Designing an antibody Fv against a STAS/SEC14 domain protein

The target is a STAS/SEC14 domain-containing protein from Flavobacteriaceae. Its binding site combines parts of helices and strands with neighbouring loops.

Target sequence: MFQSLKNSPFYKEAFNQLSYSFGTFYLFPGFVVAEINEGVVFSWEDHGKTVTEDIGNLYDENGEGLIYITNRVHNYSVNPIGWLQFYKSKYKLKAYVIVTYSKKGYSNTLLEKLFMSANIYRFTALEKAIEWAKKECLVSTSN

Starting antibody: VH: QVQLVQSGAEVKKPGSSVKVSCKASGGKLSLHSISWVRQAPGQGLEWMGGINPIRDTTNYAQKFQGRVTITADESTSTAYMELSSLRSEDTAVYYCARIESHPFVLEFWGQGTLVTVSS VL: DIQMTQSPSSLSASVGDRVTITCRASQSINRMLNWYQQKPGKAPKLLIYAAHNLASGVPSRFSGSGSGTDFTLTISSLQPEDFATYYCQQFLSKPYTFGQGTKVEIK

Predicted starting complex, target first:
């Protein structure tokens, strides 16, 4: 059973991939799957701003935002104040989807909930999260 | 359902300018990224440029840089393309098309506006 | 600019034939390619986006494949309504260039 997107049947469905020293982002129609490296402290200034600008340029995003799937195959943390800067920069998410495989992985997400304005969904299998995201994109593709 | 309705056909003299409008209507009226694509008689499609009014950015193909201006009025859900210093080779059908929230795709197209440049 | 080259420029085929149109990019564009259909006097219509995905309402006889520089549009069983000109378009970088088109004619 796969946990990483690269080892999944979905890898070939991504239309692009953005690779950084701190993680990899797989781009799909209507959603993104992010896999951040072990031990990273993800912040707006060091990571999030660049990624957000790069993704925004490729999607030419409307006001609805994308579904963002964080596939937590590695343990990392998020400086949750970074979400305030994300929203101040006029970006938004259609949904924030968390895929975790351990109790520690889930615990690392708790403070983000205080700053997240999008609906939050949790899955313990990457396949289920992607299947859910595909269904959500079909419903809203013409909005 | 979103519809893009363009202004009517125009006949112009060389050296003049033309401004084509593209109004989004039907359903919820919001203006997202709009591209302009032209097609000369018997020829292929040519991307001219586009505007993202949410990000307040415009981009033009180098071939048209300096002659094309693309603008949008969000209050009327209308985009405009103005092409100056017209020449006979600018005779074409000009299309507006709307980009969706996915990757860049031109899913909704206007009906096209024929611009004829002749003396 | 990224150049997109389609092949063939035109083709003739019979109803029921399998038709294959190719598109080559001058550099890798991953899967960032769309296919459009245009009938005479009409605006283009999106067929396939991001190389492989059928647009809403497009018949399943249309399919797209490819990644990197080489892409293919396939019509598995050509129908009378499929005679049209087909265009690929890259969306990796601006300007978002189109291929020159492939005209499909029914014998």
């Amino acid at each position: 059973m796969f946990q990483s997107l690269k080892n999944s049947p979905f890898y070939k469905e991504a239309f692009n991939q953005l690779s950084y020293s701190f993680g990899t982002f797989y781009l799909f129609p209507g959603f993104v799957v992010a896999e951040i490296n072990e031990g990273v402290v993800f912040s707006w200034e060091d990571h999030g701003k660049t990624v957000t600008e790069d993704i925004g340029n490729l999607y030419d995003e409307n006001g609805e935002g994308l579904i963002y799937i964080t596939n937590r195959v590695h343990n990392y943390s998020v400086n949750p104040i970074g979400w305030l800067q994300f929203y101040k920069s006029k970006y938004k998410l259609k949904a924030y989807v968390i895929v975790t495989y351990s109790k520690k992985g889930y615990s690392n997400t708790l403070l983000e909930k205080l700053f997240m304005s999008a609906n939050i969904y949790r899955f313990t299998a990457l396949e289920k999260a992607i299947e859910w995201a595909k269904k959500e994109c079909l419903v809203s593709t013409s909005n | 359902q979103v519809q893009l309705v363009q202004s009517g056909a125009e006949v112009k003299k060389p050296g003049s300018s033309v401004k084509v409008s593209c109004k989004a209507s039907g359903g919820k009226l919001s203006l997202h990224s709009i591209s302009w694509v032209r097609q000369a008689p018997g020829q292929g499609l040519e991307w001219m440029g586009g505007i993202n009014p949410i990000r307040d950015t415009t981009n033009y193909a180098q071939k048209f840089q300096g002659r094309v201006t693309i603008t949008a009025d969000e209050s009327t859900s209308t985009a405009y393309m103005e092409l100056s210093s017209l020449r006979s080779e600018d005779t074409a059908v000009y299309y507006c098309a709307r980009i969706e929230s996915h990757p860049f795709v031109l899913e909704f197209w206007g009906q096209g506006t024929l611009v004829t440049v002749s003396s | 600019d990224i150049q997109m080259t389609q092949s063939p420029s035109s083709l003739s085929a019979s109803v029921g034939d399998r038709v294959t149109i190719t598109c080559r990019a001058s550099q890798s564009i991953n899967r960032m390619l769309n296919w459009y259909q245009q009938k005479p006097g009409k605006a283009p219509k999106l067929l396939i986006y991001a190389a492989h995905n059928l647009a809403s309402g497009v018949p399943s006889r249309f399919s797209g494949s490819g990644s990197g520089t080489d892409f293919t549009l396939t019509i598995s069983s050509l129908q009378p309504e499929d005679f049209a000109t087909y265009y690929c378009q890259q969306f990796l970088s601006k300007p978002y260039t189109f291929g020159q088109g492939t005209k499909v004619e029914i014998k």

All structures and effects on binding described here are computed, not measured. Antibody residues carry H: for the heavy chain or L: for the light chain, and are numbered sequentially along each. Unprefixed residues belong to the target. Each trial alters the template, the best design so far, and is compared with it.

Problem 1. H:Ile54 rests against Asn62, while L:Arg31 hydrogen-bonds to the backbone of Lys12, Ala14 and Phe15. What does H:p.Ile54Arg/L:p.Arg31Ile do?

Solution. It ranks far lower, and no reliable binding arrangement emerges. Either substitution could be responsible.

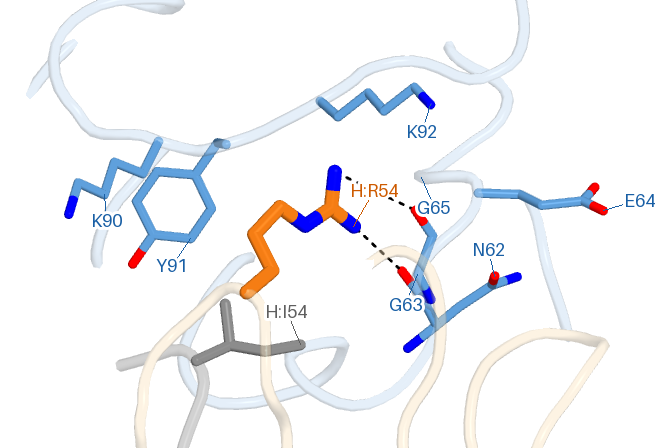
H:p.Ile54Arg near Asn62 and Tyr91, with the old side chain gray, the new one orange and target residues blue. The close-ups each come from a single predicted structure, whose polar contacts are dashed; the discussion ignores those that don't recur across predictions.

Problem 2. H:Arg98, in CDR-H3, makes no lasting target contact. How does H:p.Arg98Leu fare?

Solution. It is predicted to be very harmful. Leucine makes no lasting contact either, but the antibody shifts and CDR-H3 loses packing against Tyr59 and Asp60. The arginine may support the loop's shape.

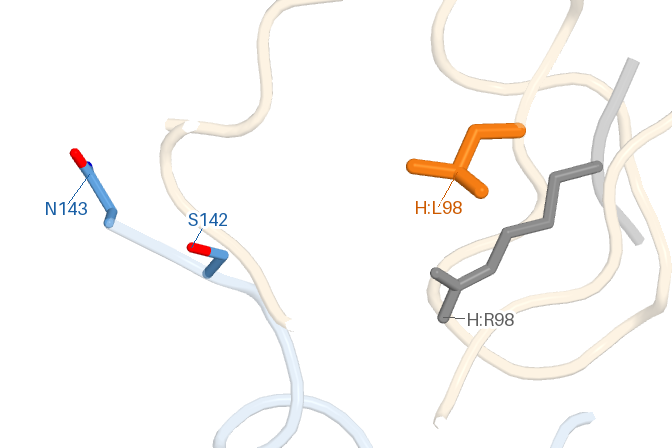
H:p.Arg98Leu with Ser142 and Asn143.

Problem 3. L:Arg31 holds the backbone around Ala14, and the framework residue L:Tyr49 lies against Pro29. What follows from L:p.Arg31Tyr/L:p.Tyr49Phe?

Solution. The variant ranks much worse and cannot be placed with confidence. Losing arginine's hydrogen bonds may matter, as may losing the hydroxyl of L:Tyr49.

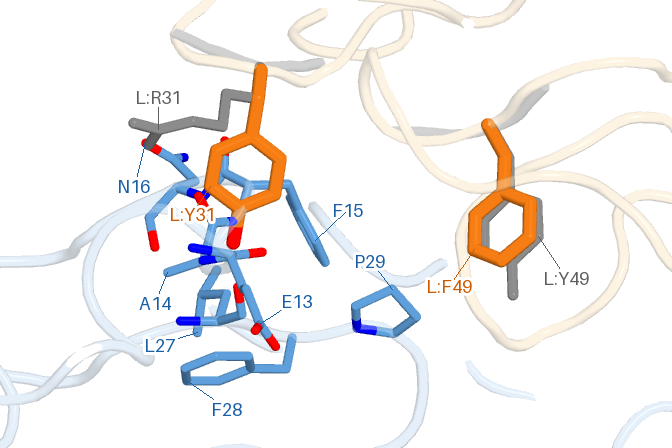
L:p.Arg31Tyr/L:p.Tyr49Phe overlaid on the template's pose, near Phe15 and Pro29.

Problem 4. In CDR-L1, L:Asn30 hydrogen-bonds to Asn16. What is the effect of L:p.Asn30Thr?

Solution. The predicted effect is strongly negative, leaving the pose uncertain. Threonine is also polar, but its branched side chain probably cannot reproduce the amide's fit.

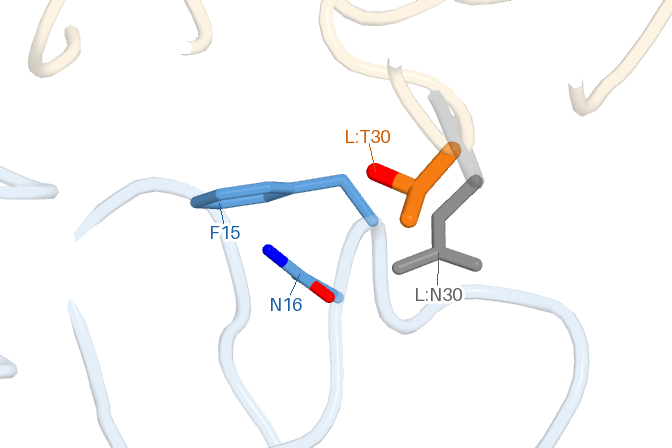
L:p.Asn30Thr beside Phe15 and Asn16.

Problem 5. L:Tyr96, in CDR-L3, only grazes Asn57. How does L:p.Tyr96Trp rank?

Solution. It ranks far lower. Tryptophan finds no steady partner, and H:Pro103 loses contact with Phe15. The larger ring may disturb the neighbouring CDR-H3.

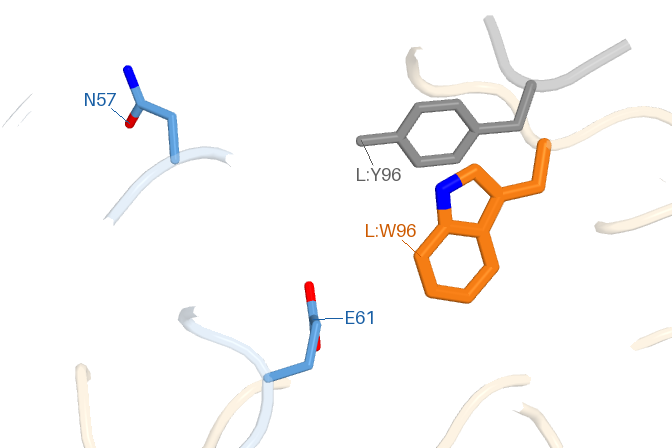
L:p.Tyr96Trp with Asn57 and Glu61.

Problem 6. Besides its backbone bonds, L:Arg31 leans against Lys12 and Phe15. What happens with L:p.Arg31Lys?

Solution. This variant is predicted to bind more weakly. Lysine keeps the Lys12 bond and Phe15 packing but loses the bonds to Ala14 and Phe15. In this template, its single amino group apparently cannot replace arginine's broader set of donors.

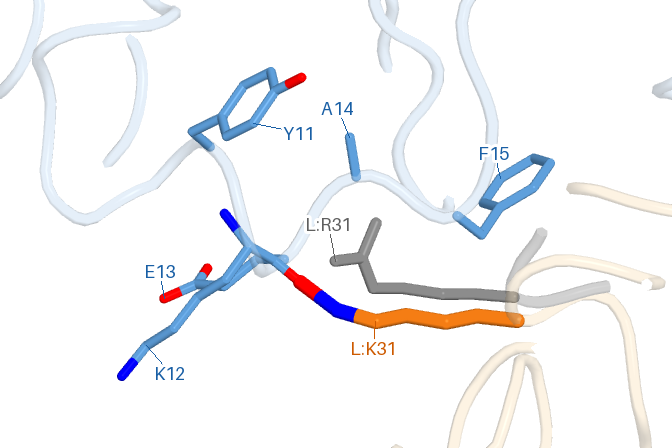
L:p.Arg31Lys beside Lys12, Ala14 and Phe15.

Problem 7. H:Pro103 nestles among Phe15, Pro29 and Tyr59, and L:Arg31 bonds to the backbone around Ala14. What does H:p.Pro103Phe/L:p.Arg31Tyr do?

Solution. The pair is predicted to be very harmful. The antibody moves, phenylalanine meets Pro29, Gly30, Asn62 and Leu66, and tyrosine merely brushes Lys134. CDR-L1 loses its Asn16 contacts, suggesting that one or both rings do not fit the original arrangement.

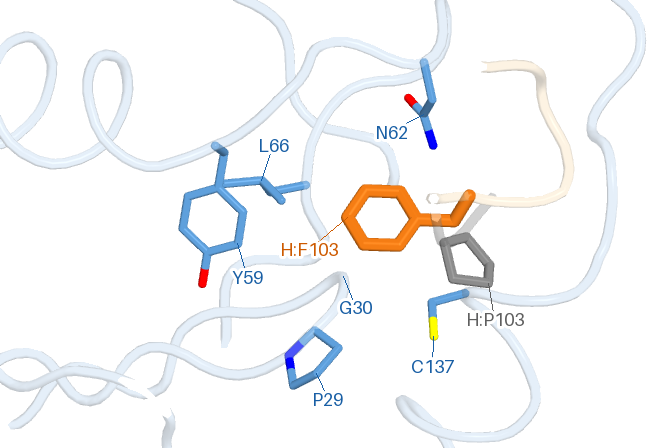
H:p.Pro103Phe near Pro29, Asn62 and Leu66, with the old binder overlaid on the new pose.

Problem 8. H:Glu107 skims Thr141, and H:Phe108 has no stable target contact. How does H:p.Glu107Arg/H:p.Phe108Pro fare?

Solution. It is predicted to be harmless but brings no advantage, so the template stays. Neither new residue engages the target. Gains elsewhere, including a bond from H:His102 to Glu61, may offset lost packing against Tyr59.

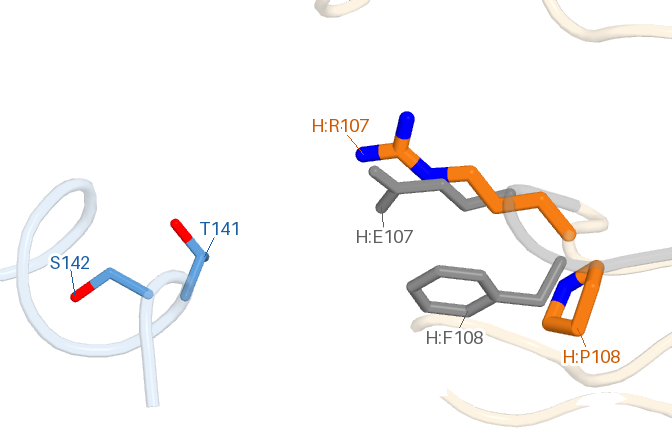
H:p.Glu107Arg/H:p.Phe108Pro with Thr141 and Ser142.

Problem 9. H:Ile99, in CDR-H3, sits against Asp60. What is the effect of H:p.Ile99Arg?

Solution. The variant is predicted to bind more tightly and becomes the template. Arginine keeps the packing, forms a salt bridge with Asp60 and bonds to the backbone of Tyr59 and Asp60. H:Arg55 also leaves Tyr91 to pair with Asp60. Positive charge likely suits this acidic loop better than a hydrocarbon does.

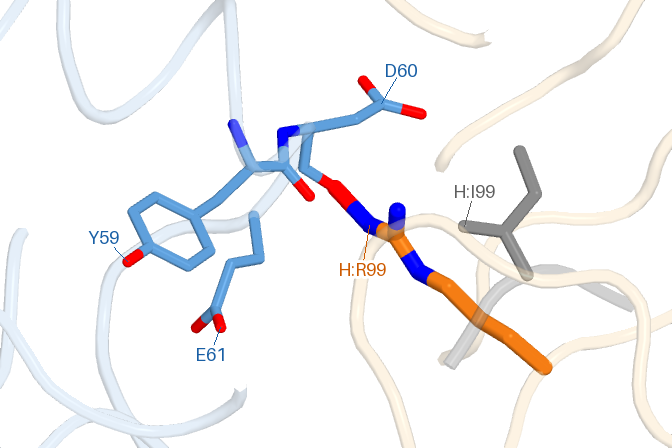
H:p.Ile99Arg beside Tyr59, Asp60 and Glu61.

Problem 10. H:Pro103 now only brushes Tyr59, L:Ser56 has no steady partner, and L:Leu92 grazes Asn16 and Leu58. How does H:p.Pro103Ile/L:p.Ser56Ile/L:p.Leu92Ala rank?

Solution. It ranks about the same and is not kept. H:Ile103 contacts Phe15, Pro29 and Tyr59, L:Ile56 lies along Leu138 to Ser140, and L:Ala92 makes no lasting contact. Added contacts alone do not guarantee a higher rank.

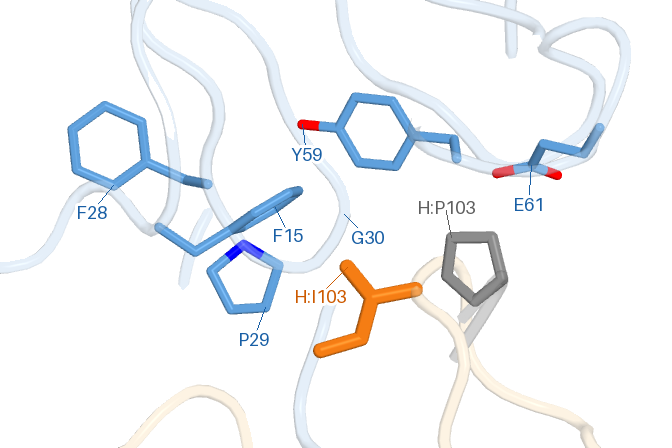
H:p.Pro103Ile among Phe15, Pro29 and Tyr59.

Problem 11. L:Asn53, in CDR-L2, scarcely reaches Pro29. What does L:p.Asn53Tyr do?

Solution. The predicted effect is positive, and the substitution is carried forward. Tyrosine rests against Pro29 and hydrogen-bonds to the Glu13 backbone. Its ring and hydroxyl probably provide surface and reach that asparagine lacks.

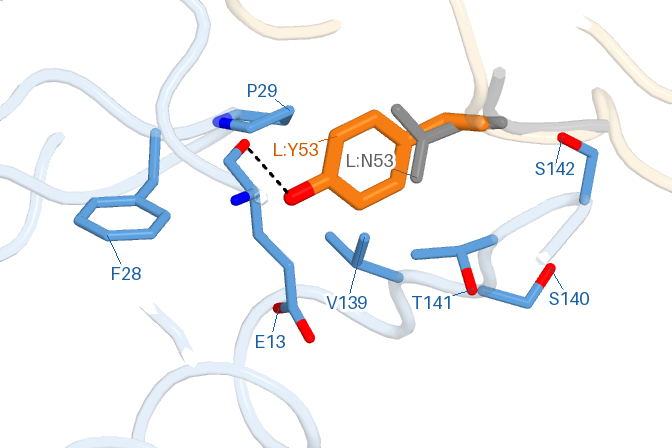
L:p.Asn53Tyr near Glu13 and Pro29.

Problem 12. L:Asn30 bonds to Asn16, L:Tyr53 spans Glu13 and Pro29, and L:Leu54 has no regular target contact. What follows from L:p.Asn30Ile/L:p.Tyr53Gln/L:p.Leu54Thr?

Solution. The design ranks far worse, with no dependable pose. Isoleucine is branched like the earlier threonine, and glutamine lacks tyrosine's ring, but the blame cannot be apportioned.

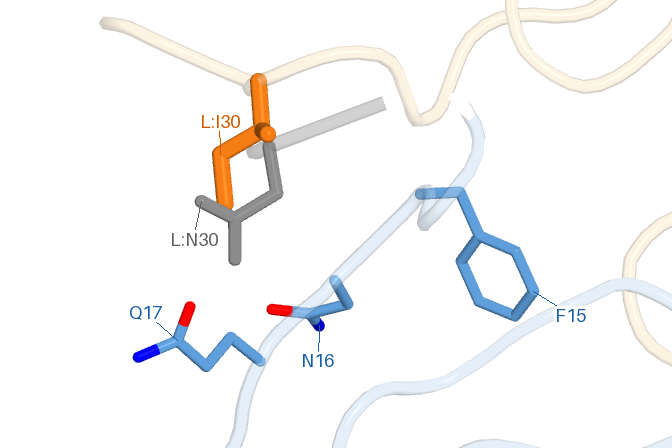
L:p.Asn30Ile beside Phe15, Asn16 and Gln17.

Problem 13. In this template H:Pro103 touches Phe15, Pro29 and Tyr59, while L:Arg31 bonds to Lys12, Ala14 and Phe15. How does H:p.Pro103Ile/L:p.Arg31Lys fare?

Solution. The pair ranks higher and gives the new template. Isoleucine keeps proline's partners, and lysine holds Lys12 and Phe15 but not Ala14. Isoleucine may fill the hydrophobic patch better, though the contacts do not explain the gain. Both substitutions appear earlier without a benefit, so context seems to matter.

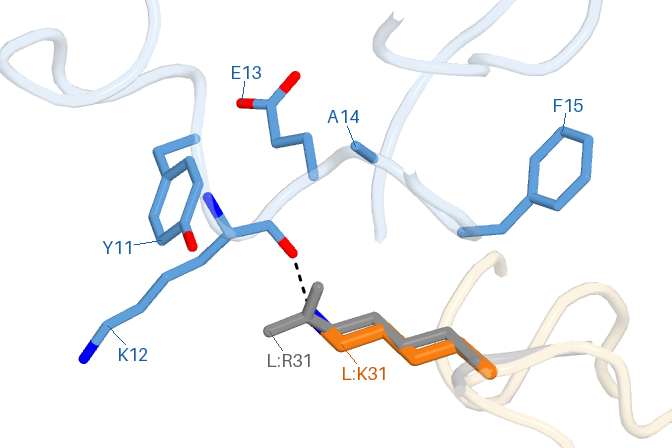
L:p.Arg31Lys with Lys12, Ala14 and Phe15.

Problem 14. H:Arg55 forms a salt bridge with Asp60 and bonds to Gly56, Asn57 and Asn62, while L:Tyr96 skims Asp60. What does H:p.Arg55Glu/L:p.Tyr96Ile do?

Solution. It is predicted to be very harmful. The antibody shifts, glutamate only grazes Glu61, and isoleucine has no steady partner. Repulsion from the acidic loop is plausible, although the light-chain substitution may contribute.

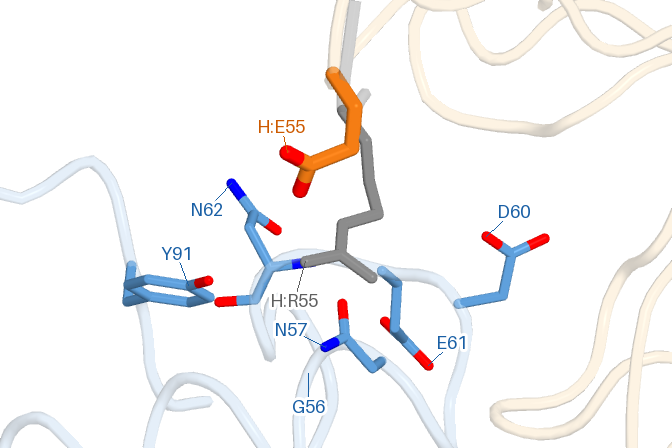
H:p.Arg55Glu near Asn57, Asp60 and Glu61.

Problem 15. H:Asn52 bonds to both backbone and side chain of Asp60, and L:Asn30 bonds to Asn16. How does H:p.Asn52His/L:p.Asn30Ser rank?

Solution. It ranks lower. Serine preserves the Asn16 contacts. Histidine keeps the backbone bond and touches Glu61, but loses the Asp60 side-chain bond. H:Ile54 and H:Arg55 also lose contacts, so the ring may unsettle CDR-H2, though neither substitution is tested alone.

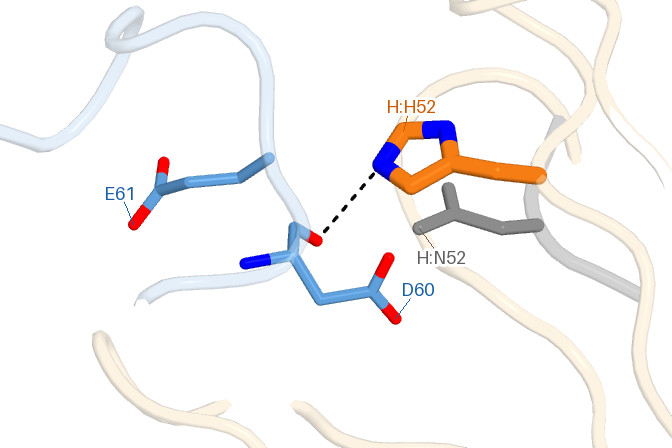
H:p.Asn52His beside Asp60 and Glu61.

Problem 16. H:Arg99 bonds to the backbone of Tyr59 and Asp60, H:His102 lies against Pro29, Gly30 and Cys137, and H:Phe104 brushes Tyr59. What happens with H:p.Arg99Lys/H:p.His102Gly/H:p.Phe104Asn?

Solution. The combination is predicted to be helpful and enters the template. Lysine keeps the Tyr59 bond and forms a salt bridge with Glu61. Glycine's backbone bonds to Gly30 and Glu61, while asparagine lightly touches Leu58 to Asp60. Less bulk may let the loop settle closer, but the credit belongs to the set.

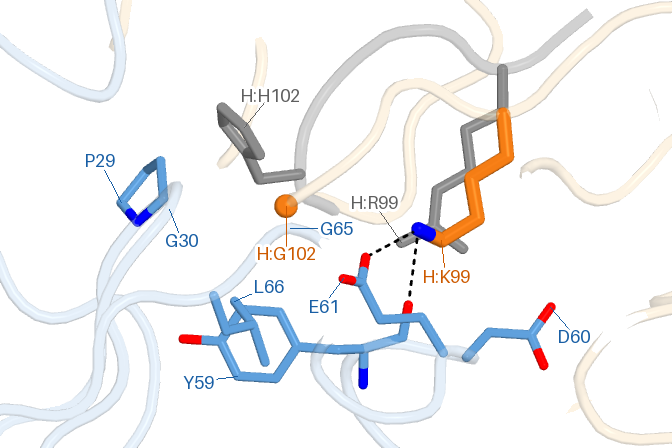
H:p.Arg99Lys/H:p.His102Gly near Gly30, Tyr59 and Glu61.

Problem 17. L:Lys31 bonds to the backbone of Lys12 and Phe15, and L:His52 rests against Glu13. What is the effect of L:p.Lys31Ile/L:p.His52Asn?

Solution. The predicted effect is strongly negative. Isoleucine touches Phe15 without either bond, asparagine lets go of Glu13, and H:Arg55 loses its salt bridge. These light-chain contacts may help position the whole antibody.

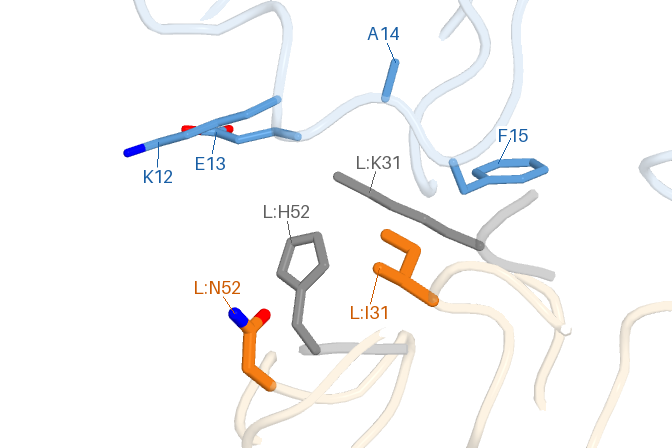
L:p.Lys31Ile/L:p.His52Asn beside Lys12, Glu13 and Phe15.

The best design comes from trial 16 and ranks far better than the start, with a confidently predicted interface. Relative to the start, it carries H:p.Ile99Lys/H:p.His102Gly/H:p.Pro103Ile/H:p.Phe104Asn/L:p.Arg31Lys/L:p.Asn53Tyr.

Final antibody: VH: QVQLVQSGAEVKKPGSSVKVSCKASGGKLSLHSISWVRQAPGQGLEWMGGINPIRDTTNYAQKFQGRVTITADESTSTAYMELSSLRSEDTAVYYCARKESGINVLEFWGQGTLVTVSS VL: DIQMTQSPSSLSASVGDRVTITCRASQSINKMLNWYQQKPGKAPKLLIYAAHYLASGVPSRFSGSGSGTDFTLTISSLQPEDFATYYCQQFLSKPYTFGQGTKVEIK

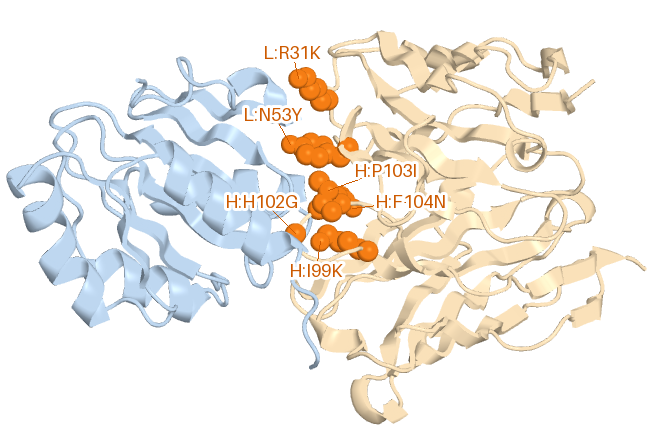
The final complex, with the target pale blue, the binder pale orange and side chains that differ from the start as orange spheres.

The predictions favor long, positive side chains facing Asp60 and Glu61: arginine at H:55 and arginine or lysine at H:99, supported by H:Asn52 and L:Lys94. Around Phe15 and Pro29 they favor hydrophobic cover from H:Ile103, L:Met32, L:Tyr49, L:Phe91 and L:Tyr53, the last also bonding to Glu13. Exposed target backbone suits a long, basic hydrogen-bond donor at L:31, arginine or lysine according to context, and glycine at H:102 together with its accompanying substitutions. Asparagine at L:30 is the preferred partner for Asn16.

The predictions disfavor designs with threonine or isoleucine at L:30, isoleucine or tyrosine at L:31, or negative charge at H:55, although much of that evidence comes from combined substitutions. They also favor keeping H:Arg98 and L:Tyr96, even though these residues make little direct contact with the target.